How does a small protein grip a stretch of β-strands where greasy aromatic rings sit beside polar groups and charges? Any partner that displaces water from such a surface has to offer something in return. Our target is a peptidoglycan hydrolase, and our binder is a nanobody.

The target sequence: MNLKLQRFSDNGQATIGLIFIGNTFECFSLEDTFNEPKVYGKTRIPSGKYEILLRRGSPMSNRYDARYDFHDGMLWLQNVENFKWVYMHVGGDEDDTDGCVLVGRNCLTGNGYNINGSVLAYKKLYQKVYAKLIASEKVYIEII

The starting nanobody: EVQLVESGGGLVQAGGSLRLSCVASGITIGSNTMAWYRQPPGNERDWVATIAGDLPVYADSVKGRFTVSRDNAKNTLYLQMNSLEPEDTATYYCWDLDDEIWGQGTLVTVSS

Computed backbone of the complex, before any changes:
């Protein structure tokens, strides 16, 4: 399974993108802005191709697994330069991430960058990716 | 019955313009995330544009030429296509992300 995150707008605080599964649009993404060098808590991860694995037993995994009936471990991006524990997860704006990829059904630009419908978008994306991972299929996300 | 119906396709000369319409029935599109896709003859279906709430986003190949918009009073999504090129020849599909519904498509042919 190949995901594509196509970044399309960065307002100097947050980056909004489009997530595709193959050629089909799935949801919006929100990340921090670009910074070089890295500014802790305010920097998006580098562009590149990352494998996604399940991470079980972490503090965030335990919270999500308890909160959501569909959840069994976090979607965890591998080998992200200068970042640890990069997940895809729920949230509304750049204050909800330190480099993780937030997902949403809609995005708004009128008063800072925001996404909404994050739980529903996360559930739909998670279930598709999780089904592949438990079937031992490799899943990648290409961020561009 | 819930459906999306595209219209406004046809034959146009290169450099011309068309406006596609996608009328929803059985649902209200409101601020739903809506998209346009196109399938060139013998090829896969390609993303063209998305509108999410008030934010339009375009594929690089159509930026500056195409405009996506909606009219909630008419429950209709639009794609205004300007400066058409032969490479824009495709069947164009409307998609509602929130309801997971595809339209049946409308054919656009751009002749040189």
């Amino acid at each position: 399974m190949n995901l594509k995150l196509q970044r399309f707008s960065d307002n100097g605080q947050a980056t909004i993108g489009l997530i595709f599964i193959g050629n089909t649009f799935e949801c919006f993404s929100l990340e921090d802005t670009f910074n070089e060098p890295k500014v802790y808590g305010k920097t998006r991860i580098p562009s590149g191709k990352y494998e996604i694995l399940l991470r079980r037993g972490s503090p965030m995994s335990n919270r999500y697994d308890a909160r959501y009936d569909f959840h069994d471990g976090m979607l965890w991006l591998q080998n992200v330069e200068n970042f640890k524990w990069v997940y895809m997860h729920v949230g509304g704006d750049e204050d909800d991430t330190d480099g993780c990829v937030l997902v949403g059904r809609n995005c708004l630009t009128g008063n800072g960058y925001n996404i909404n419908g994050s739980v529903l978008a996360y559930k739909k994306l998670y279930q598709k990716v999780y089904a592949k991972l438990i079937a031992s299929e490799k899943v990648y996300i290409e961020i561009i | 019955e819930v459906q999306l119906v595209e219209s406004g396709g046809g034959l146009v000369q290169a450099g011309g313009s068309l406006r596609l319409s996608c009328v929803a029935s059985g649902i209200t599109i409101g601020s739903n995330t809506m998209a346009w896709y196109r399938q060139p003859p013998g090829n896969e279906r390609d993303w063209v544009a998305t509108i999410a709430g008030d934010l339009p986003v375009y594929a690089d190949s159509v930026k500056g030429r195409f405009t996506v918009s909606r009219d909630n009073a008419k429950n209709t999504l639009y794609l205004q296509m300007n400066s058409l090129e032969p490479e824009d020849t495709a069947t164009y599909y409307c998609w509602d992300l929130d309801d997971e519904i595809w339209g049946q498509g409308t054919l656009v042919t751009v002749s040189s």

Every structure and outcome here is a computational estimate, and none has been measured. Numbering runs sequentially along each chain, without an antibody scheme. We compare each mutant with the best design so far, the incumbent. At first that is the starting nanobody, which has no reliably predicted position on the target.

## Mutant 1

If the binder takes on aspartate in place of Thr33, in CDR1, its engagement with the target will likely be impaired. Neither version docks convincingly, so contacts cannot tell us why.

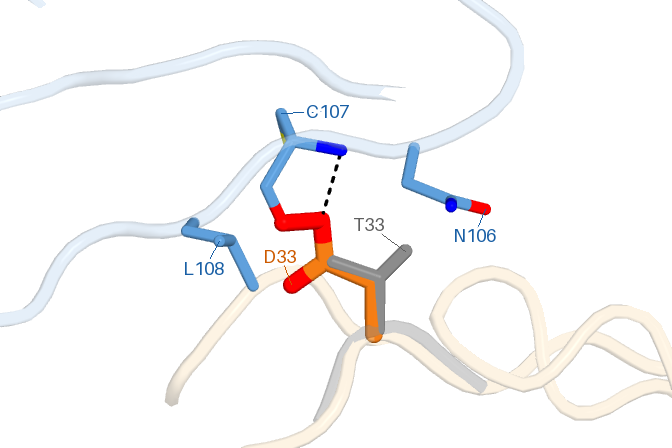
Aspartate in place of Thr33 by target Asn106, Cys107 and Leu108, with the old binder laid onto the new pose (old side chain gray, new orange, target residues blue). Only one of the repeated predictions is pictured each time, with dashes for its possible hydrogen bonds; some don't hold up in repeat predictions, and the text doesn't count them.

## Mutant 2

The variant with isoleucine in place of Thr50, in CDR2, is expected to be better able to bind. A credible pose appears, with Ile50 against the target's Phe20 and Phe25. Hydrocarbon presumably suits those rings better than a hydroxyl does. This becomes our incumbent.

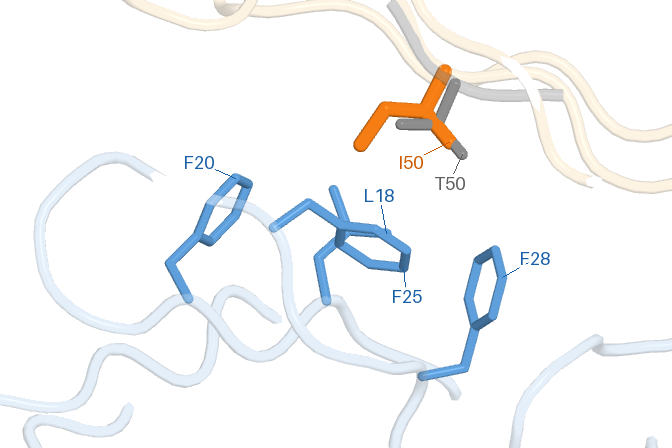
Isoleucine in place of Thr50, with target Leu18, Phe20, Phe25 and Phe28.

## Mutant 3

With asparagine in place of Asp54, in CDR2, the modelled complex is about equally stable. Neither side chain keeps a contact with the target, so the charge seems to matter little. We keep aspartate.

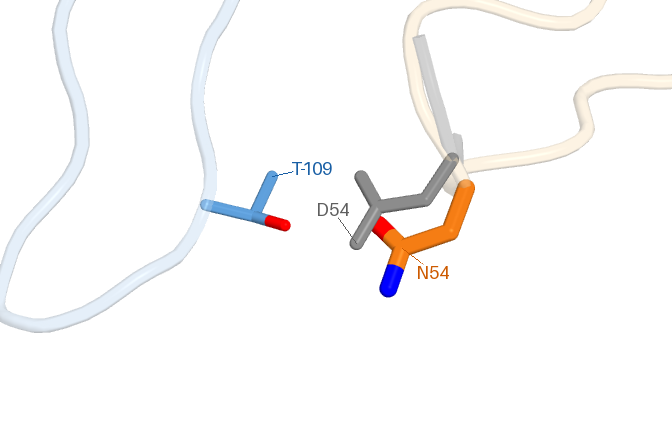
Asparagine in place of Asp54, with target Thr109.

## Mutant 4

Now take valine in place of Thr33, threonine in place of Ile50, tryptophan in place of Ala52 and alanine in place of Leu97. This is a far weaker predicted binder, with no dependable pose. In the incumbent, all four positions rest on the target's Phe20, Phe25 or Phe28, and Thr33 also hydrogen-bonds to target Asn106 and the Arg105 backbone. Undoing Ile50 is a natural suspect, but we cannot divide the blame.

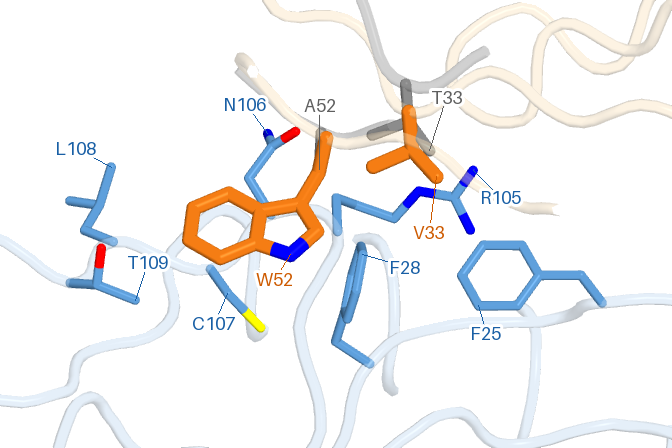
Tryptophan in place of Ala52 and valine in place of Thr33, with target Phe25, Phe28 and Arg105 through Thr109.

## Mutant 5

If we put serine in place of Val57, in CDR2, engagement will likely be impaired. Valine lies against the target's Phe8 and Leu18, and with serine the pose becomes uncertain. A small polar group probably covers that greasy patch poorly.

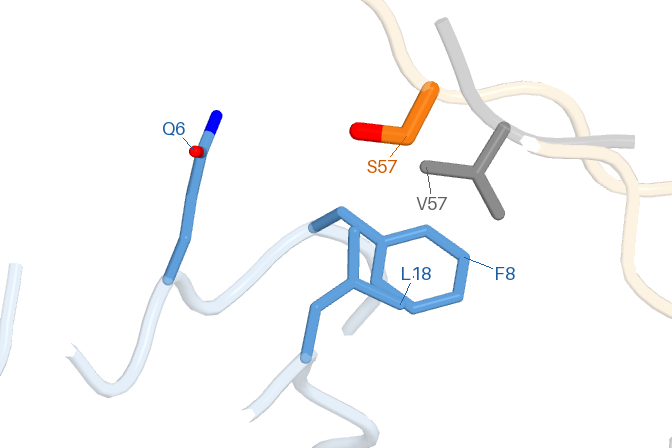
Serine in place of Val57, with target Gln6, Phe8 and Leu18.

## Mutant 6

Valine in place of Ile50 is predicted to leave the binder less able to bind. We remove just one carbon from the side chain touching target Phe20 and Phe25, and the docking is no longer trustworthy. Reach apparently matters as well as hydrophobicity.

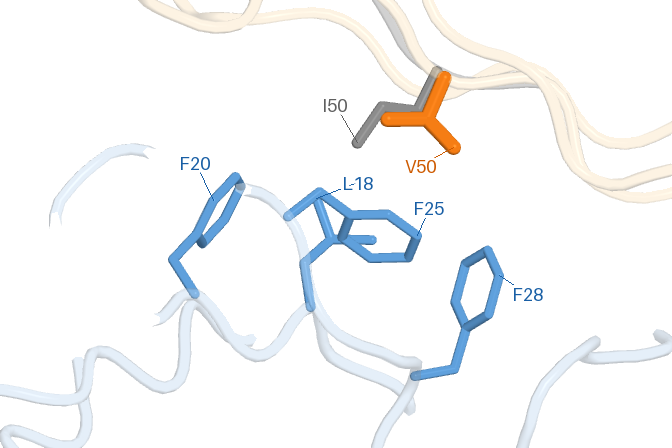
Valine in place of Ile50, with target Leu18, Phe20, Phe25 and Phe28.

## Mutant 7

With threonine in place of Ile50, serine in place of Ala52, arginine in place of Leu97 and threonine in place of Glu100, the modelled complex is far less stable. No clear pose survives. The incumbent uses the first three positions to meet the target's phenylalanines, and Glu100, in CDR3, forms a salt bridge with target Lys124. No single change can be held responsible.

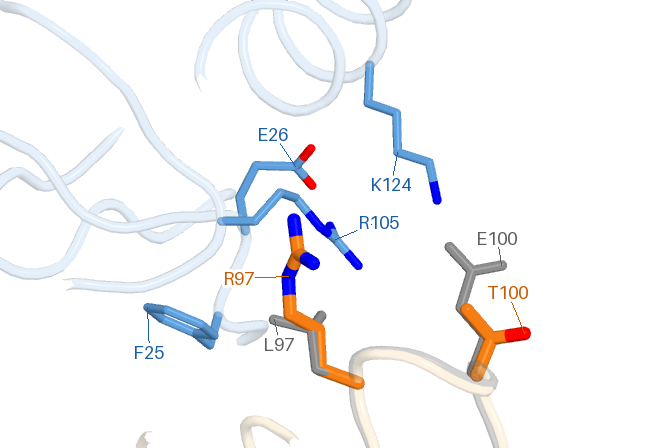
Arginine in place of Leu97 and threonine in place of Glu100, laid onto the earlier pose by target Phe25, Glu26, Arg105 and Lys124.

## Mutant 8

Glutamate in place of Val57 gives a far weaker predicted binder, without a settled pose. It fares even worse than serine, plausibly because burying a charge against the target's Phe8 and Leu18 costs more than burying a hydroxyl.

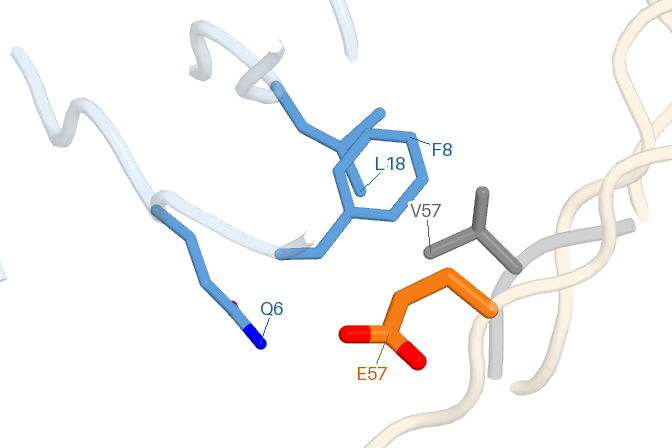
Glutamate in place of Val57, with target Gln6, Phe8 and Leu18.

## Mutant 9

If the binder takes on serine in place of Ala52 alone, in CDR2, engagement will likely be greatly enhanced. Serine keeps alanine's contact with target Phe28 and hydrogen-bonds to the target's Cys107 backbone, apparently adding a bond for very little bulk. Elsewhere, binder Glu100 gains a salt bridge to target Lys128. Notice that mutant 7 contained this same change, masked by its companions. We have a new incumbent.

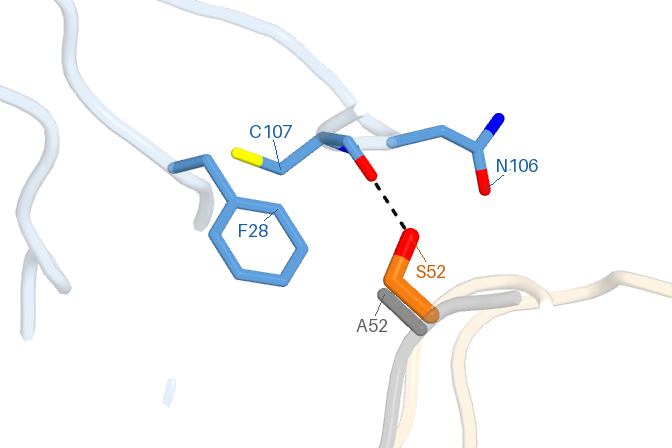
Serine in place of Ala52, with target Phe28, Asn106 and Cys107.

## Mutant 10

The variant with tyrosine in place of Leu55, alanine in place of Trp95, glutamate in place of Leu97 and glutamine in place of Glu100 is predicted to bind less well. Tyr55 adds a contact with target Ile16, but CDR3 gives up a lot. Position 95 leaves target Thr24 and Phe25, position 97 leaves target Arg105, and both lysine salt bridges disappear. Together, those losses may outweigh the gain.

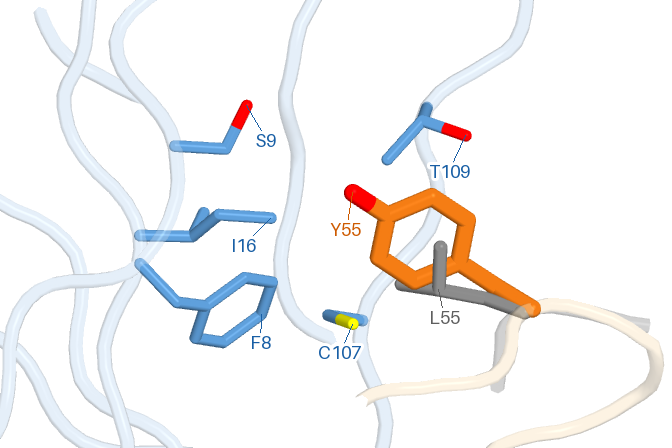
Tyrosine in place of Leu55, with target Phe8, Ser9, Ile16, Cys107 and Thr109.

## Mutant 11

With arginine in place of Ser52, the modelled complex is far less stable. Arginine still touches target Phe28 and bonds to target Asn106 instead of Cys107. Meanwhile, binder Thr33 loses both its hydrogen bonds, and framework Glu44 loses its bond to target Asn23. The long side chain seems to unsettle the wider interface.

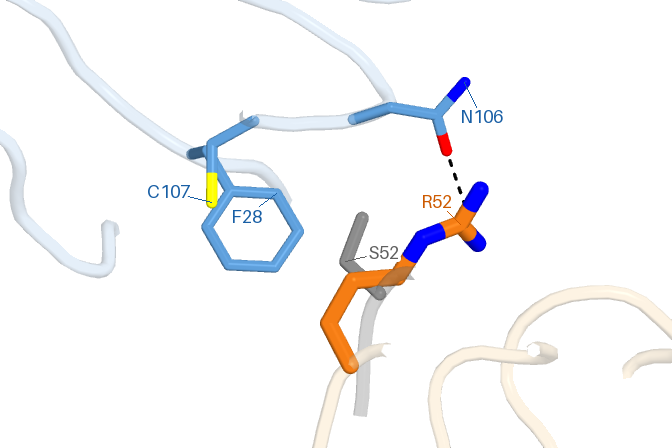
Arginine in place of Ser52, with target Phe28, Asn106 and Cys107.

## Mutant 12

Serine in place of Asp98, in CDR3, gives a predicted binder about as effective as the incumbent. A salt bridge with target Arg105 dwindles to a glancing touch, so that pairing seems to earn little, perhaps because water competes for it. Aspartate stays.

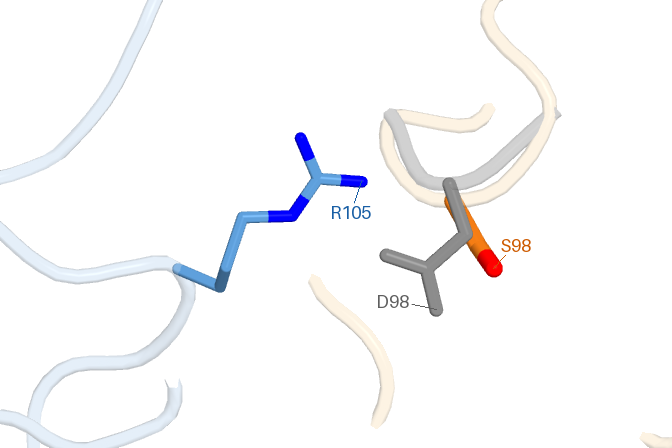
Serine in place of Asp98, with target Arg105.

## Mutant 13

If we put leucine in place of Ile50, phenylalanine in place of Val57, leucine in place of Asp98 and tyrosine in place of Glu100, engagement will likely be greatly impaired. Phe57 spreads from target Phe8 onto Ile16, Leu18, Phe28 and Cys107, while Leu50 trades target Phe20 for Phe28. The salt bridges to target Arg105, Lys124 and Lys128 all vanish. Broader hydrophobic contact evidently does not guarantee a better design.

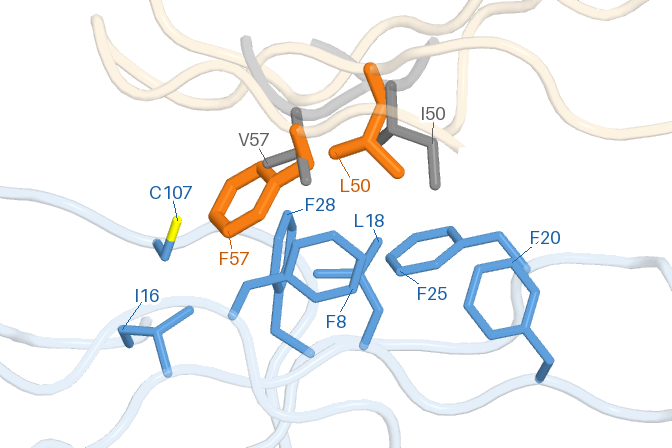
Phenylalanine in place of Val57 and leucine in place of Ile50, with target Phe8, Leu18, Phe20, Phe25 and Phe28.

## Mutant 14

The variant with valine in place of Ser52, glutamine in place of Trp95, tyrosine in place of Asp98 and isoleucine in place of Glu100 is expected to be far less able to bind. Valine touches target Phe8, Phe28 and Cys107 but cannot supply serine's hydrogen bond. The binder shifts, Gln95 and Ile100 hold no lasting contact, and Asp98's salt bridge and Thr33's hydrogen bonds go. Any of the changes could contribute.

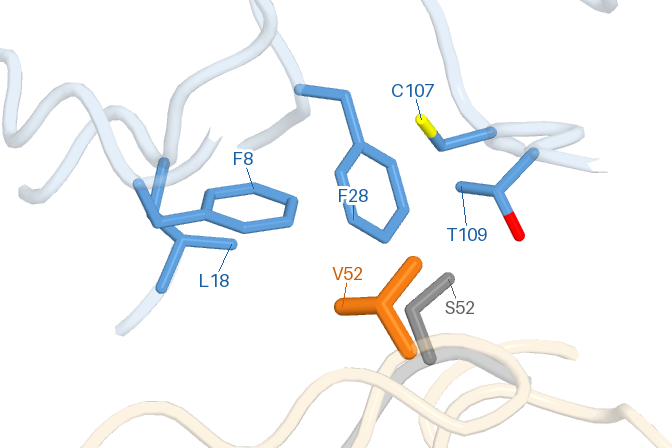
Valine in place of Ser52 by target Phe8, Phe28 and Cys107, with the old binder laid onto the new pose.

## Mutant 15

With leucine in place of both Asn32 and Thr33, methionine in place of Leu55 and tyrosine in place of Leu97, the modelled complex is far less stable. Tyr97 finds hydrogen bonds to the target's Lys124 and Glu26 backbone, and Met55 reaches target Phe28. But position 33 loses its hydrogen bonds, and binder Glu100 loses target Lys128. The added bulk may fit poorly, though no change is isolated.

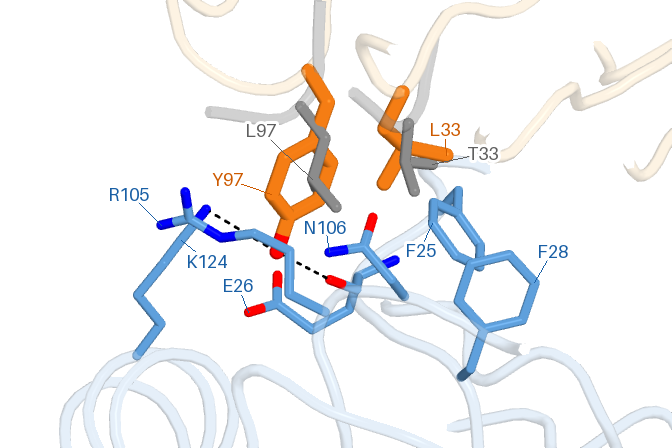
Tyrosine in place of Leu97 and leucine in place of Thr33, with target Phe25, Glu26, Phe28, Arg105, Asn106 and Lys124.

## Mutant 16

Valine in place of Thr33, threonine in place of Pro56, glutamine in place of Trp95 and alanine in place of Leu97 together give a stronger predicted binder. Val33 and Ala97 still touch target Phe25, and the backbone of binder Ser31 gains a hydrogen bond to target Arg105. Yet Thr56 makes no lasting contact, Gln95 only grazes target Thr24, and Thr33's hydrogen bonds are gone. Binder Ile50 also leaves target Phe20, and Ser52 loses its bond to target Cys107. The contacts do not readily explain the gain, and no change can claim it alone. We carry them all forward.

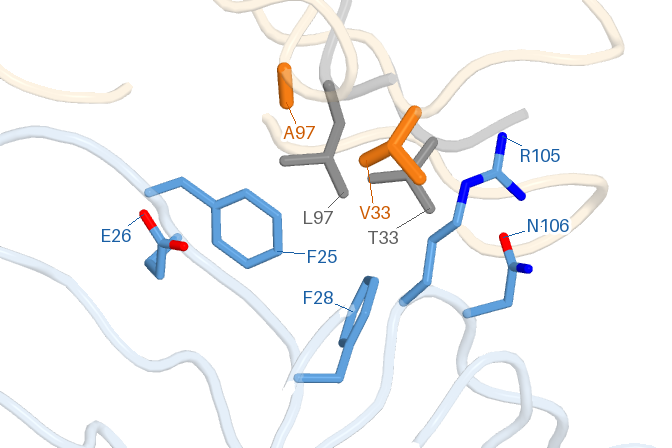
Valine in place of Thr33 and alanine in place of Leu97, with target Phe25, Glu26, Phe28, Arg105 and Asn106.

## What this target wants

That mutant is our best overall, with a confidently modelled interface and far better predicted binding than the start. It carries Val33, Ile50, Ser52, Thr56, Gln95 and Ala97.

Its sequence: EVQLVESGGGLVQAGGSLRLSCVASGITIGSNVMAWYRQPPGNERDWVAIISGDLTVYADSVKGRFTVSRDNAKNTLYLQMNSLEPEDTATYYCQDADDEIWGQGTLVTVSS

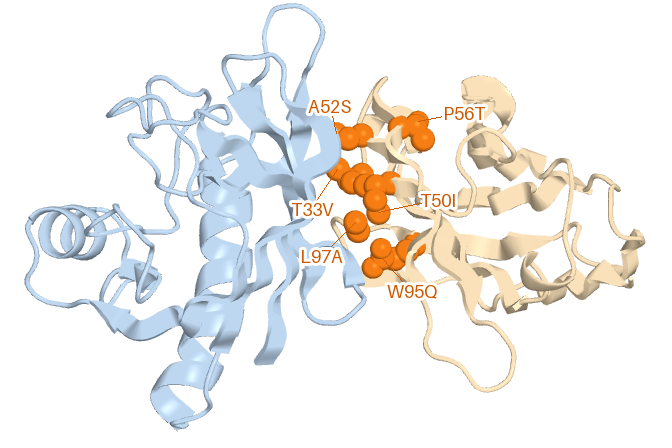
The final complex, with the target pale blue, the binder pale orange and the changed side chains as orange spheres.

The predictions favor well-fitted hydrocarbon over the target's hydrophobic strands: binder Ile50 on Leu18 and Phe25, and binder Val57 on Phe8 and Leu18. At binder position 52 they favor a small hydrogen-bonding side chain, with serine finally resting on target Phe28 and bonding to Asn106. Compact Val33 and Ala97 serve against target Phe25, at least in this combination.

The framework contributes too, with Trp47 on target Leu18 and Phe20, Tyr37 at target Thr24 and Phe25, and Glu44 and Arg45 bonding to target Asn23. Binder Glu100, paired with target Lys124 and Lys128, looks worth keeping, although it was only ever replaced alongside other changes. The charges at binder positions 54 and 98 appear optional.

The predictions disfavor a shorter side chain at binder position 50, a polar or charged one at 57, and a long one such as arginine at 52.